User: The target is a type II toxin-antitoxin system RelE family toxin from Methanoregula.

Target sequence: MTYTIVANPEVEATFGKMAKKDVARFGQIIKKLQELGENPAIGKPLHRPMQGLRRVHIGHFILTYKFEKKKGLITLVDYAHHDEAYS

Starting nanobody, numbered sequentially along the chain: QVQLVESGGGLVQPGGSLRLSCAASGISIVLYTLGWYRQAPGKQRELVARSNPLGSTTYADSVKGRFTISRDNDKSTVYLQMNSLKPEDTAVYYCNIGSVGARSEDDAISWGQGTQVTVSS

Here is the predicted structure of the unmutated complex.
């Protein structure tokens, strides 16, 4: 089963700029998203108050997401540099 | 609610050109595989062209060198430039949007209504 991936507006805007200005990093992101679409459980689960969210590393950045098995849907919630994601 | 609206179809003479457009609303296309498919009367729907988010493209052998898929992420629009049209290109043309991991038309988030292309003298 391949999950459908959607992003919140801020993440989508960030990726849109990156697709133009940092193609190498955008390629890493797309490759990871393809992996997530096949197996969304690979990310590290988060605890309260962020239960239901998961994180994966993409280089020095952290992608935070959730998935809904019944809907076959992954929602990308946040994309931030490692230093900013843990502040 | 994602909506796709195709336009640019019509009647054209053999050797002519058309540019199809597919405007997406309710979604930004930057993450998605985009596709053009076609169906002639009495035939199965077939892939014409596919573009992944990284810009890699796939074309049916019958259209290679004549058709070009492209996308404009800022306008949420995908295009099919069709040159050197032949009578066998006559069909209803559909666009679709699939997820990043989409491999086939079965993984499509949304399909357009279709636009008729007729190539005839």
């Amino acid at each position: 089963m391949t999950y459908t991936i959607v992003a919140n507006p801020e993440v989508e805007a960030t990726f849109g700029k990156m697709a133009k200005k940092d193609v190498a990093r955008f390629g890493q992101i797309i490759k990871k998203l393809q992996e997530l679409g096949e197996n969304p459980a690979i990310g590290k689960p988060l605890h309260r108050p962020m239960q239901g969210l998961r994180r994966v590393h993409i280089g020095h950045f952290i992608l935070t997401y959730k998935f809904e098995k019944k809907k076959g849907l992954i929602t990308l919630v946040d994309y931030a540099h490692h230093d900013e994601a843990y502040s | 609610q994602v909506q796709l609206v195709e336009s640019g179809g019509g009647l054209v003479q053999p050797g002519g050109s058309l540019r199809l457009s597919c405007a997406a609303s309710g979604i930004s296309i930057v993450l998605y595989t985009l596709g053009w498919y076609r169906q002639a009367p009495g035939k199965q729907r077939e892939l014409v062209a596919r573009s992944n988010p990284l810009g890699s493209t796939t074309y049916a052998d019958s259209v290679k060198g004549r058709f070009t898929i492209s996308r404009d992420n800022d306008k949420s629009t995908v295009y099919l430039q069709m040159n050197s049209l032949k009578p066998e290109d006559t069909a209803v043309y559909y666009c679709n949007i699939g997820s990043v991991g989409a491999r086939s038309e079965d993984d499509a988030i949304s399909w357009g209504q279709g636009t008729q292309v007729t190539v005839s003298s």

Advisor: All structures and binding effects here come from computer modelling rather than measurement.

User: What do the nanobody mutations Y32V and L54K do in the first trial?

Advisor: Predicted affinity decreases, so the starting design remains the baseline. Tyr32 in CDR1 hydrogen-bonds to the backbone of target Ile5, and Leu54 in CDR2 rests against target Phe26, Gly27 and Ile30. The mutant cannot be placed reliably, so its contacts are unknown. Valine has no hydrogen-bonding side chain and lysine brings charge to a nonpolar patch, so either could be responsible.

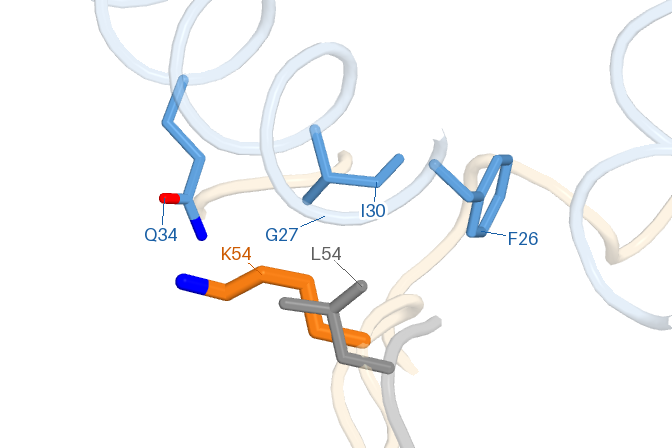
L54K beside target Phe26, Gly27, Ile30 and Gln34, with the old side chain gray, the new one orange and target residues blue. Only one of the repeated predictions is pictured each time, with dashes for its possible hydrogen bonds; the discussion ignores those that don't recur across predictions.

User: How about Y32K with T33I?

Advisor: Computed binding stays about level, and neither is kept. Lys32 only grazes target Ile5, while binder position 33 makes no lasting contact as either residue. Binder Ser99 takes up a hydrogen bond to the Ile5 backbone, which may offset the one lost from Tyr32. Binder Pro53 also gains target Phe26, while binder Val100 leaves target Gln34.

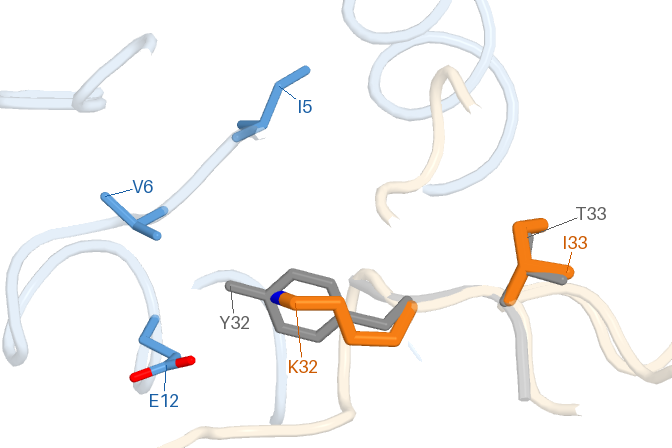
Y32K and T33I, with target Ile5, Val6 and Glu12.

User: And V30F, L31M and G101R together?

Advisor: This trial ranks worse than the baseline. In CDR1, Phe30 extends valine's contact with target Phe26 to Phe15 and Leu33, but Met31 gives up leucine's hold on both phenylalanines and lies against Ile5 and Leu33. Arg101 in CDR3 hardly reaches target Gln34. The bulky ring may be displacing its neighbor, though no mutation is tested alone.

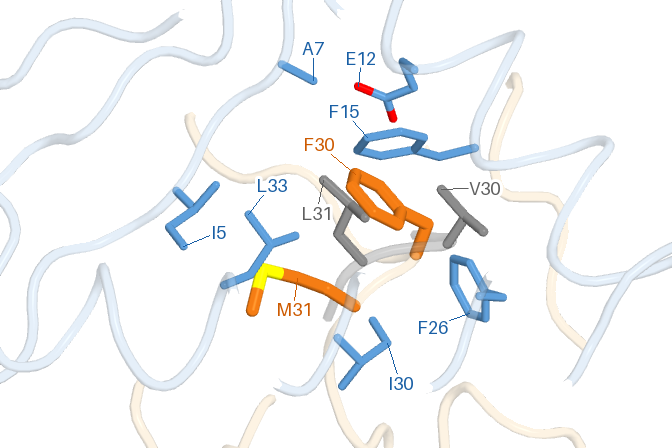
V30F and L31M among target Ile5, Phe15, Phe26 and Leu33.

User: What happens with V30L, G101A and D107E?

Advisor: Predicted affinity increases, and this becomes the baseline. Where Val30 met only target Phe26, the longer Leu30 also covers Glu12, Phe15 and Gly16. Ala101 adds packing against target Thr2 and Gln34 that glycine lacked, and Glu107 just reaches Thr2. Binder Tyr32 loses its hydrogen bond, while binder Ser99 forms one to the backbone of target Tyr3. Fuller nonpolar packing plausibly explains the gain, but the credit belongs to the set.

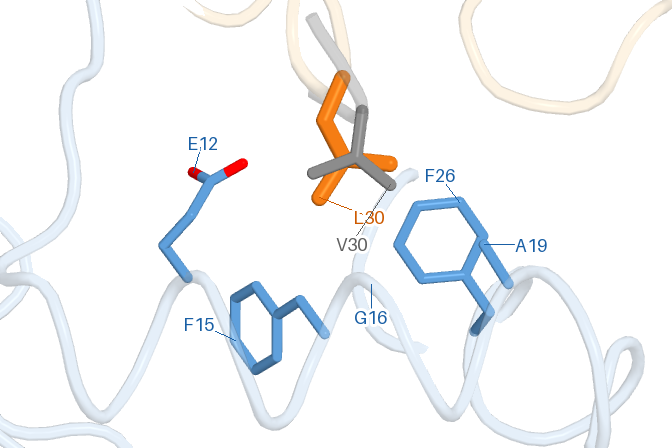
V30L with target Glu12, Phe15, Gly16, Ala19 and Phe26.

User: What does Y32Q do on its own?

Advisor: The predicted effect is positive, and Gln32 joins the baseline. Tyr32 has been only brushing target Thr4, Ile5 and Val6, whereas glutamine hydrogen-bonds to the Ile5 backbone. Its flexible amide probably reaches the exposed edge of that strand more easily than the rigid ring does in this design.

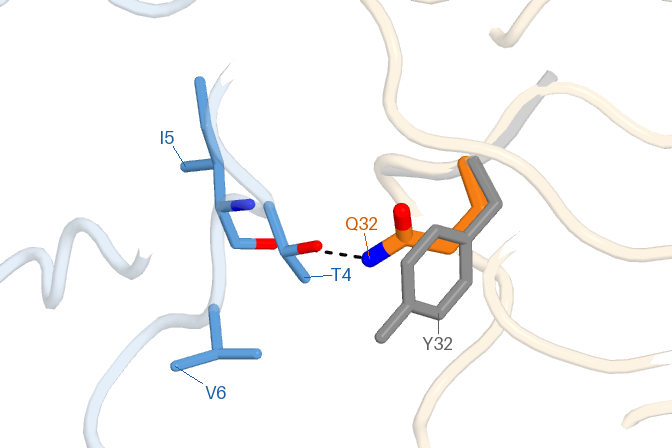
Y32Q next to target Thr4, Ile5 and Val6.

User: What about L30H with V100T?

Advisor: It scores far below the baseline and is dropped. Leu30 sits on the target patch around Phe15 and Phe26, and Val100 in CDR3 on target Leu33 and Gln34. No dependable binding arrangement emerges for the mutant. Both mutations put polar groups where hydrocarbon was packed, a likely cost that this trial cannot divide between them.

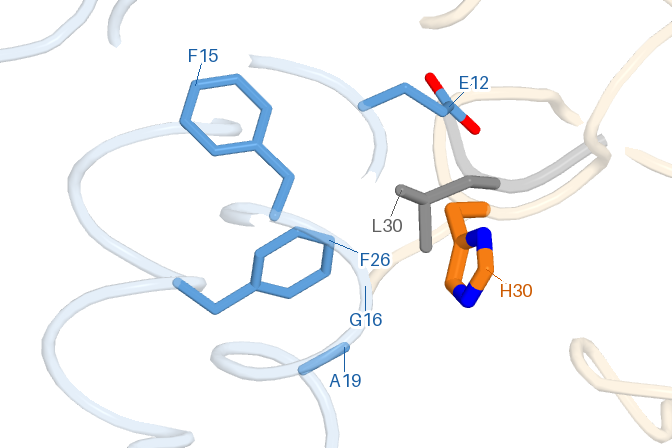
L30H with target Glu12, Phe15, Gly16 and Phe26.

User: How do G98L, S99G and R103K in CDR3 fare?

Advisor: Computed binding goes up, and all are carried forward. Position 98 stays off the target, Gly99 gives up serine's hydrogen bond to target Tyr3, and Lys103 keeps arginine's salt bridge to target Glu38. Binder Val100 gains target Ile30, while binder Leu31 loses target Phe15. These contacts do not clearly explain the gain, though a change in loop shape might.

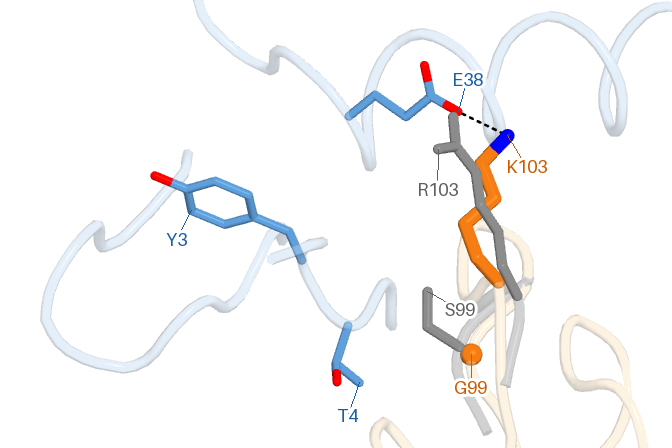
R103K and S99G, with target Tyr3, Thr4 and Glu38.

User: What if CDR1 takes I27W and S28Y?

Advisor: Predicted affinity decreases sharply, so the baseline stands. Trp27 lies against target Val6 just as isoleucine does. Tyr28 rests on target Glu12 without serine's hydrogen bond, and binder Leu30 loses touch with that glutamate. The large rings may crowd this part of the interface.

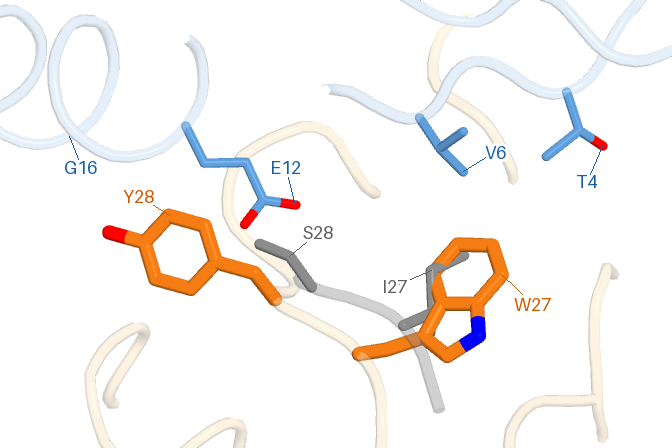
I27W and S28Y near target Thr4, Val6, Glu12 and Gly16.

User: And the combination of L30F, K103R and I109F?

Advisor: It ranks far worse and is set aside. Phe30 keeps target Phe15, Gly16 and Phe26 but trades Glu12 for Ala19. Arg103 preserves the salt bridge to target Glu38, and Phe109 meets target Thr4 as isoleucine does. Elsewhere, the salt bridge from framework Asp74 to target Lys20 disappears, as does binder Val100's contact with target Ile30. The extra bulk may shift how the nanobody sits.

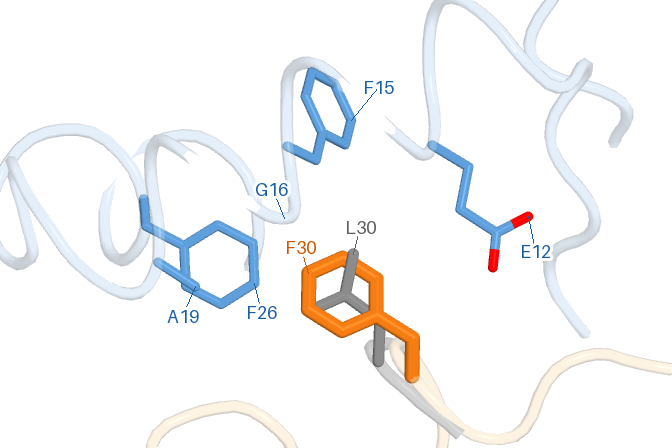
L30F with target Glu12, Phe15, Gly16, Ala19 and Phe26.

User: Does E105P change anything?

Advisor: The predicted effect is roughly neutral, and the baseline keeps Glu105. Neither glutamate nor proline at this CDR3 position has a stable contact with the target, which fits the loop tolerating the swap.

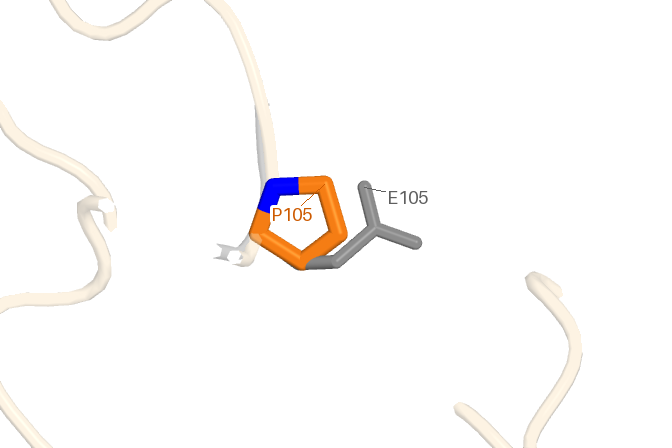
E105P, with no target residue near enough to be drawn.

User: What comes of L30G and E107D?

Advisor: Computed binding goes down steeply, and both are discarded. With no side chain, Gly30 abandons leucine's patch apart from a faint touch on target Phe26. Glu107 by now hydrogen-bonds to the backbone and side chain of target Thr2, and the shorter aspartate loses those bonds. Binder Ala101 also leaves Thr2. Binder Leu31 regains target Phe15, but that seems too little to compensate.

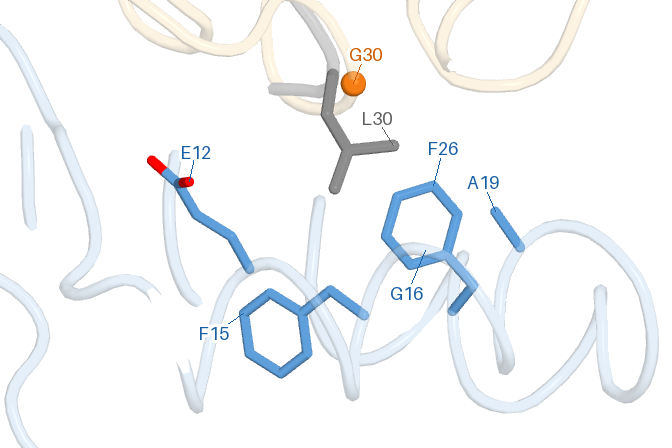
L30G opposite target Glu12, Phe15, Gly16 and Phe26.

User: How does S28T with T33I compare?

Advisor: It scores above the baseline and replaces it. Thr28 keeps serine's hydrogen bond to target Glu12 and also packs against it, presumably through the added methyl group. Ile33 remains off the target, although an indirect contribution is possible. Binder Lys103 adds packing on target Glu38, while binder Val100 loses a contact with target Ile5.

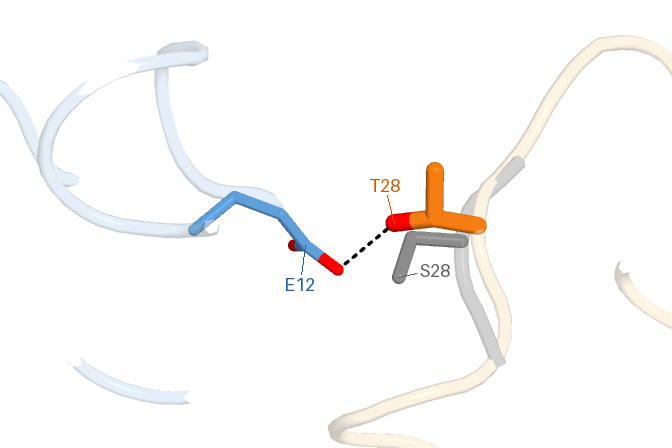
S28T beside target Glu12.

User: What about L54M, A101G and I109V?

Advisor: The predicted effect is strongly negative, so none is adopted. Met54 and Val109 keep the same target partners as the residues they replace. Ala101 packs against target Thr2, Gln34 and Gly37, whereas glycine scarcely meets Thr2. Binder Val100 also moves, leaving target Ile30, Leu33 and Gln34 for Ile5, Gly37 and a backbone hydrogen bond with Tyr3. Losing alanine's methyl may let CDR3 slip, though the other mutations could contribute.

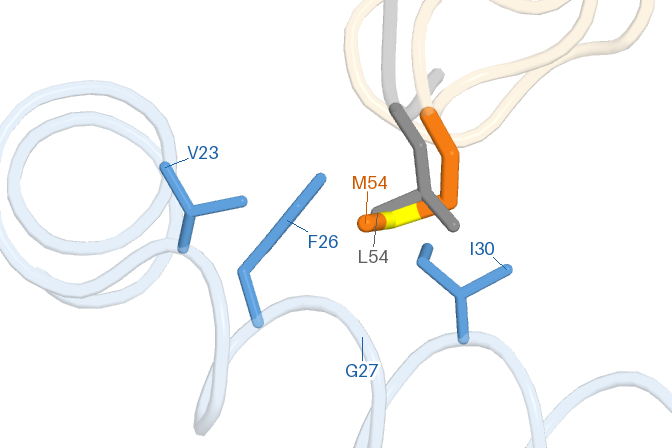
L54M with target Val23, Phe26, Gly27 and Ile30.

User: And P53L with V100A?

Advisor: This pair ranks worse, leaving the baseline unchanged. Leu53 in CDR2 meets target Ile30 just as proline does. Ala100 retains the hydrogen bond from its backbone to target Gln34 but loses valine's packing on Ile30, Leu33 and Gln34, probably because it is too short. Binder Glu107 also loses its bond to the backbone of target Thr2.

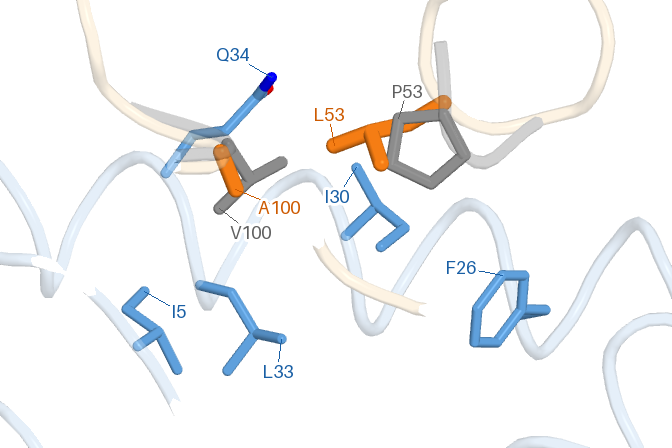
V100A and P53L, with target Ile5, Ile30, Leu33 and Gln34.

User: What does L30H do by itself?

Advisor: Predicted affinity decreases greatly, and Leu30 stays. Histidine only skims target Glu12 and Gly16 and loses leucine's packing on Phe15 and Phe26. Binder Glu107 again loses its bond to the target Thr2 backbone. Here the loss traces to a single mutation, and it suggests that a polar ring fits this largely nonpolar patch poorly.

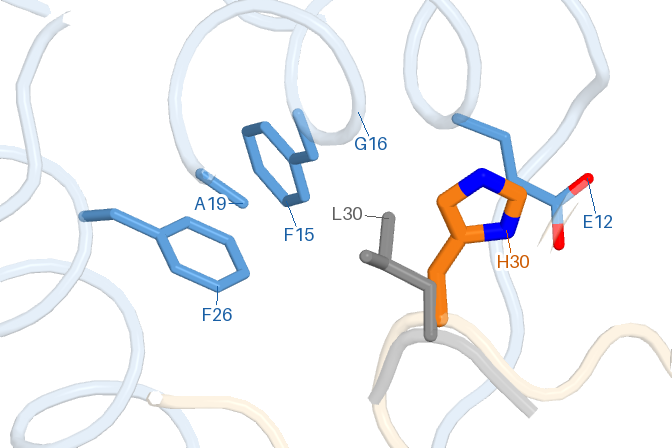
L30H facing target Glu12, Phe15, Gly16 and Phe26.

User: How do L30N, L31T and Q32Y turn out?

Advisor: They score far below the baseline and are not kept. Asn30 makes only glancing contact with leucine's patch. Leu31 packs on target Phe15, Phe26 and Leu33, while Thr31 swaps Phe15 for Ile30. Tyr32 hydrogen-bonds to the target Ile5 backbone as glutamine does, and binder Ile27 loses target Val6. With that bond intact, replacing the leucines with smaller polar residues looks the likelier cause.

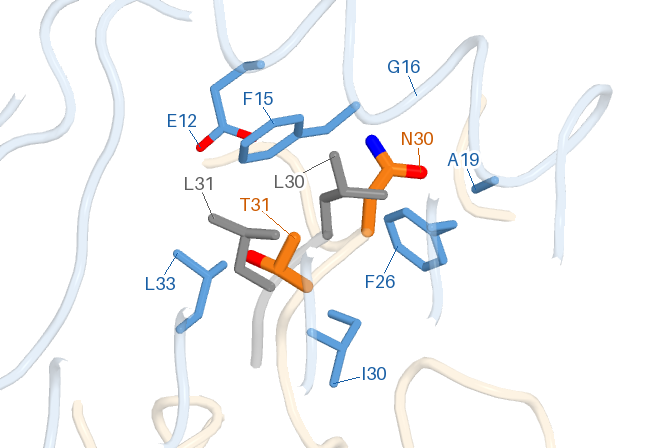
L31T and L30N among target Glu12, Phe15, Phe26, Ile30 and Leu33.

User: What is the result of L30Q, K103R and E107H?

Advisor: Computed binding goes down, so the baseline holds. Gln30 hydrogen-bonds to target Glu12 and the backbones of Glu12 and Gly16, and still packs on Phe15, but loses Phe26. Arg103 keeps the salt bridge to target Glu38 without lysine's packing, and His107 gives up glutamate's bonds to target Thr2. The new hydrogen bonds apparently do not make up for these losses.

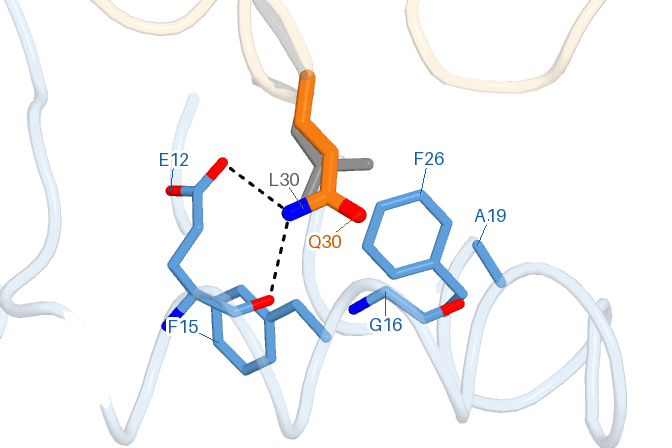
L30Q with target Glu12, Phe15, Gly16 and Phe26.

User: And L31S, P53Y and K103R?

Advisor: The predicted effect is heavily negative, and none is retained. The model finds no trustworthy placement, so only the old contacts offer clues. Serine would remove Leu31's packing on target Phe15, Phe26 and Leu33, and tyrosine might be too large where Pro53 meets target Ile30. Arginine at 103 preserves the salt bridge to target Glu38 in other trials, though its share here is unknown.

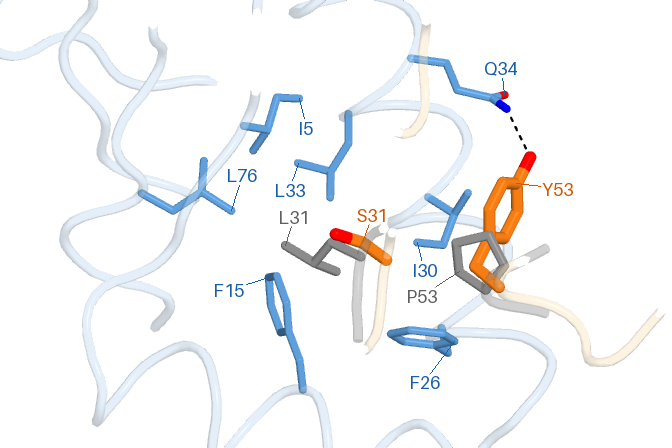
L31S and P53Y, with target Phe15, Phe26, Ile30 and Leu33.

User: Which design is best overall, and what does this target want from a binder?

Advisor: The best is the baseline reached with S28T and T33I, which also carries V30L, Y32Q, G98L, S99G, G101A, R103K and D107E. It ranks far better than the start, and its predicted interface is confident.

Final sequence: QVQLVESGGGLVQPGGSLRLSCAASGITILLQILGWYRQAPGKQRELVARSNPLGSTTYADSVKGRFTISRDNDKSTVYLQMNSLKPEDTAVYYCNILGVAAKSEDEAISWGQGTQVTVSS

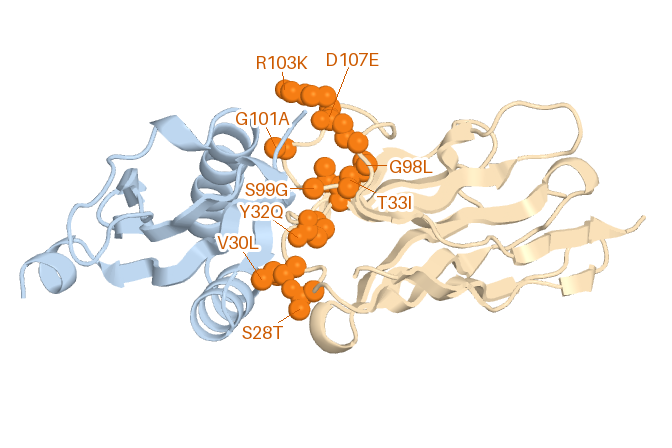
The whole final complex, with the target pale blue, the binder pale orange and side chains that differ from the start as orange spheres.

The predictions favor medium-sized aliphatic side chains against the target's helices. Binder Leu30 and Leu31 cover Phe15 and Phe26, Pro53 and Leu54 meet Ile30, and Val100 spans Ile30, Leu33 and Gln34, with the small Ala101 beside it against Thr2, Gln34 and Gly37. Binder Ile27 and Ile109 rest on target Val6 and Thr4.

Around that packing, they favor polar groups of suitable reach: binder Thr28 for target Glu12, Gln32 for the Ile5 backbone, Lys103 for Glu38 and Glu107 for Thr2.

They disfavor designs with polar residues, glycine or phenylalanine at binder position 30, large rings at 27 and 28, or smaller side chains at 31, 100, 101 and 107. Most of that evidence comes from combined mutations, so the firmest predicted lessons are to choose glutamine over tyrosine at 32 and leucine over histidine at 30.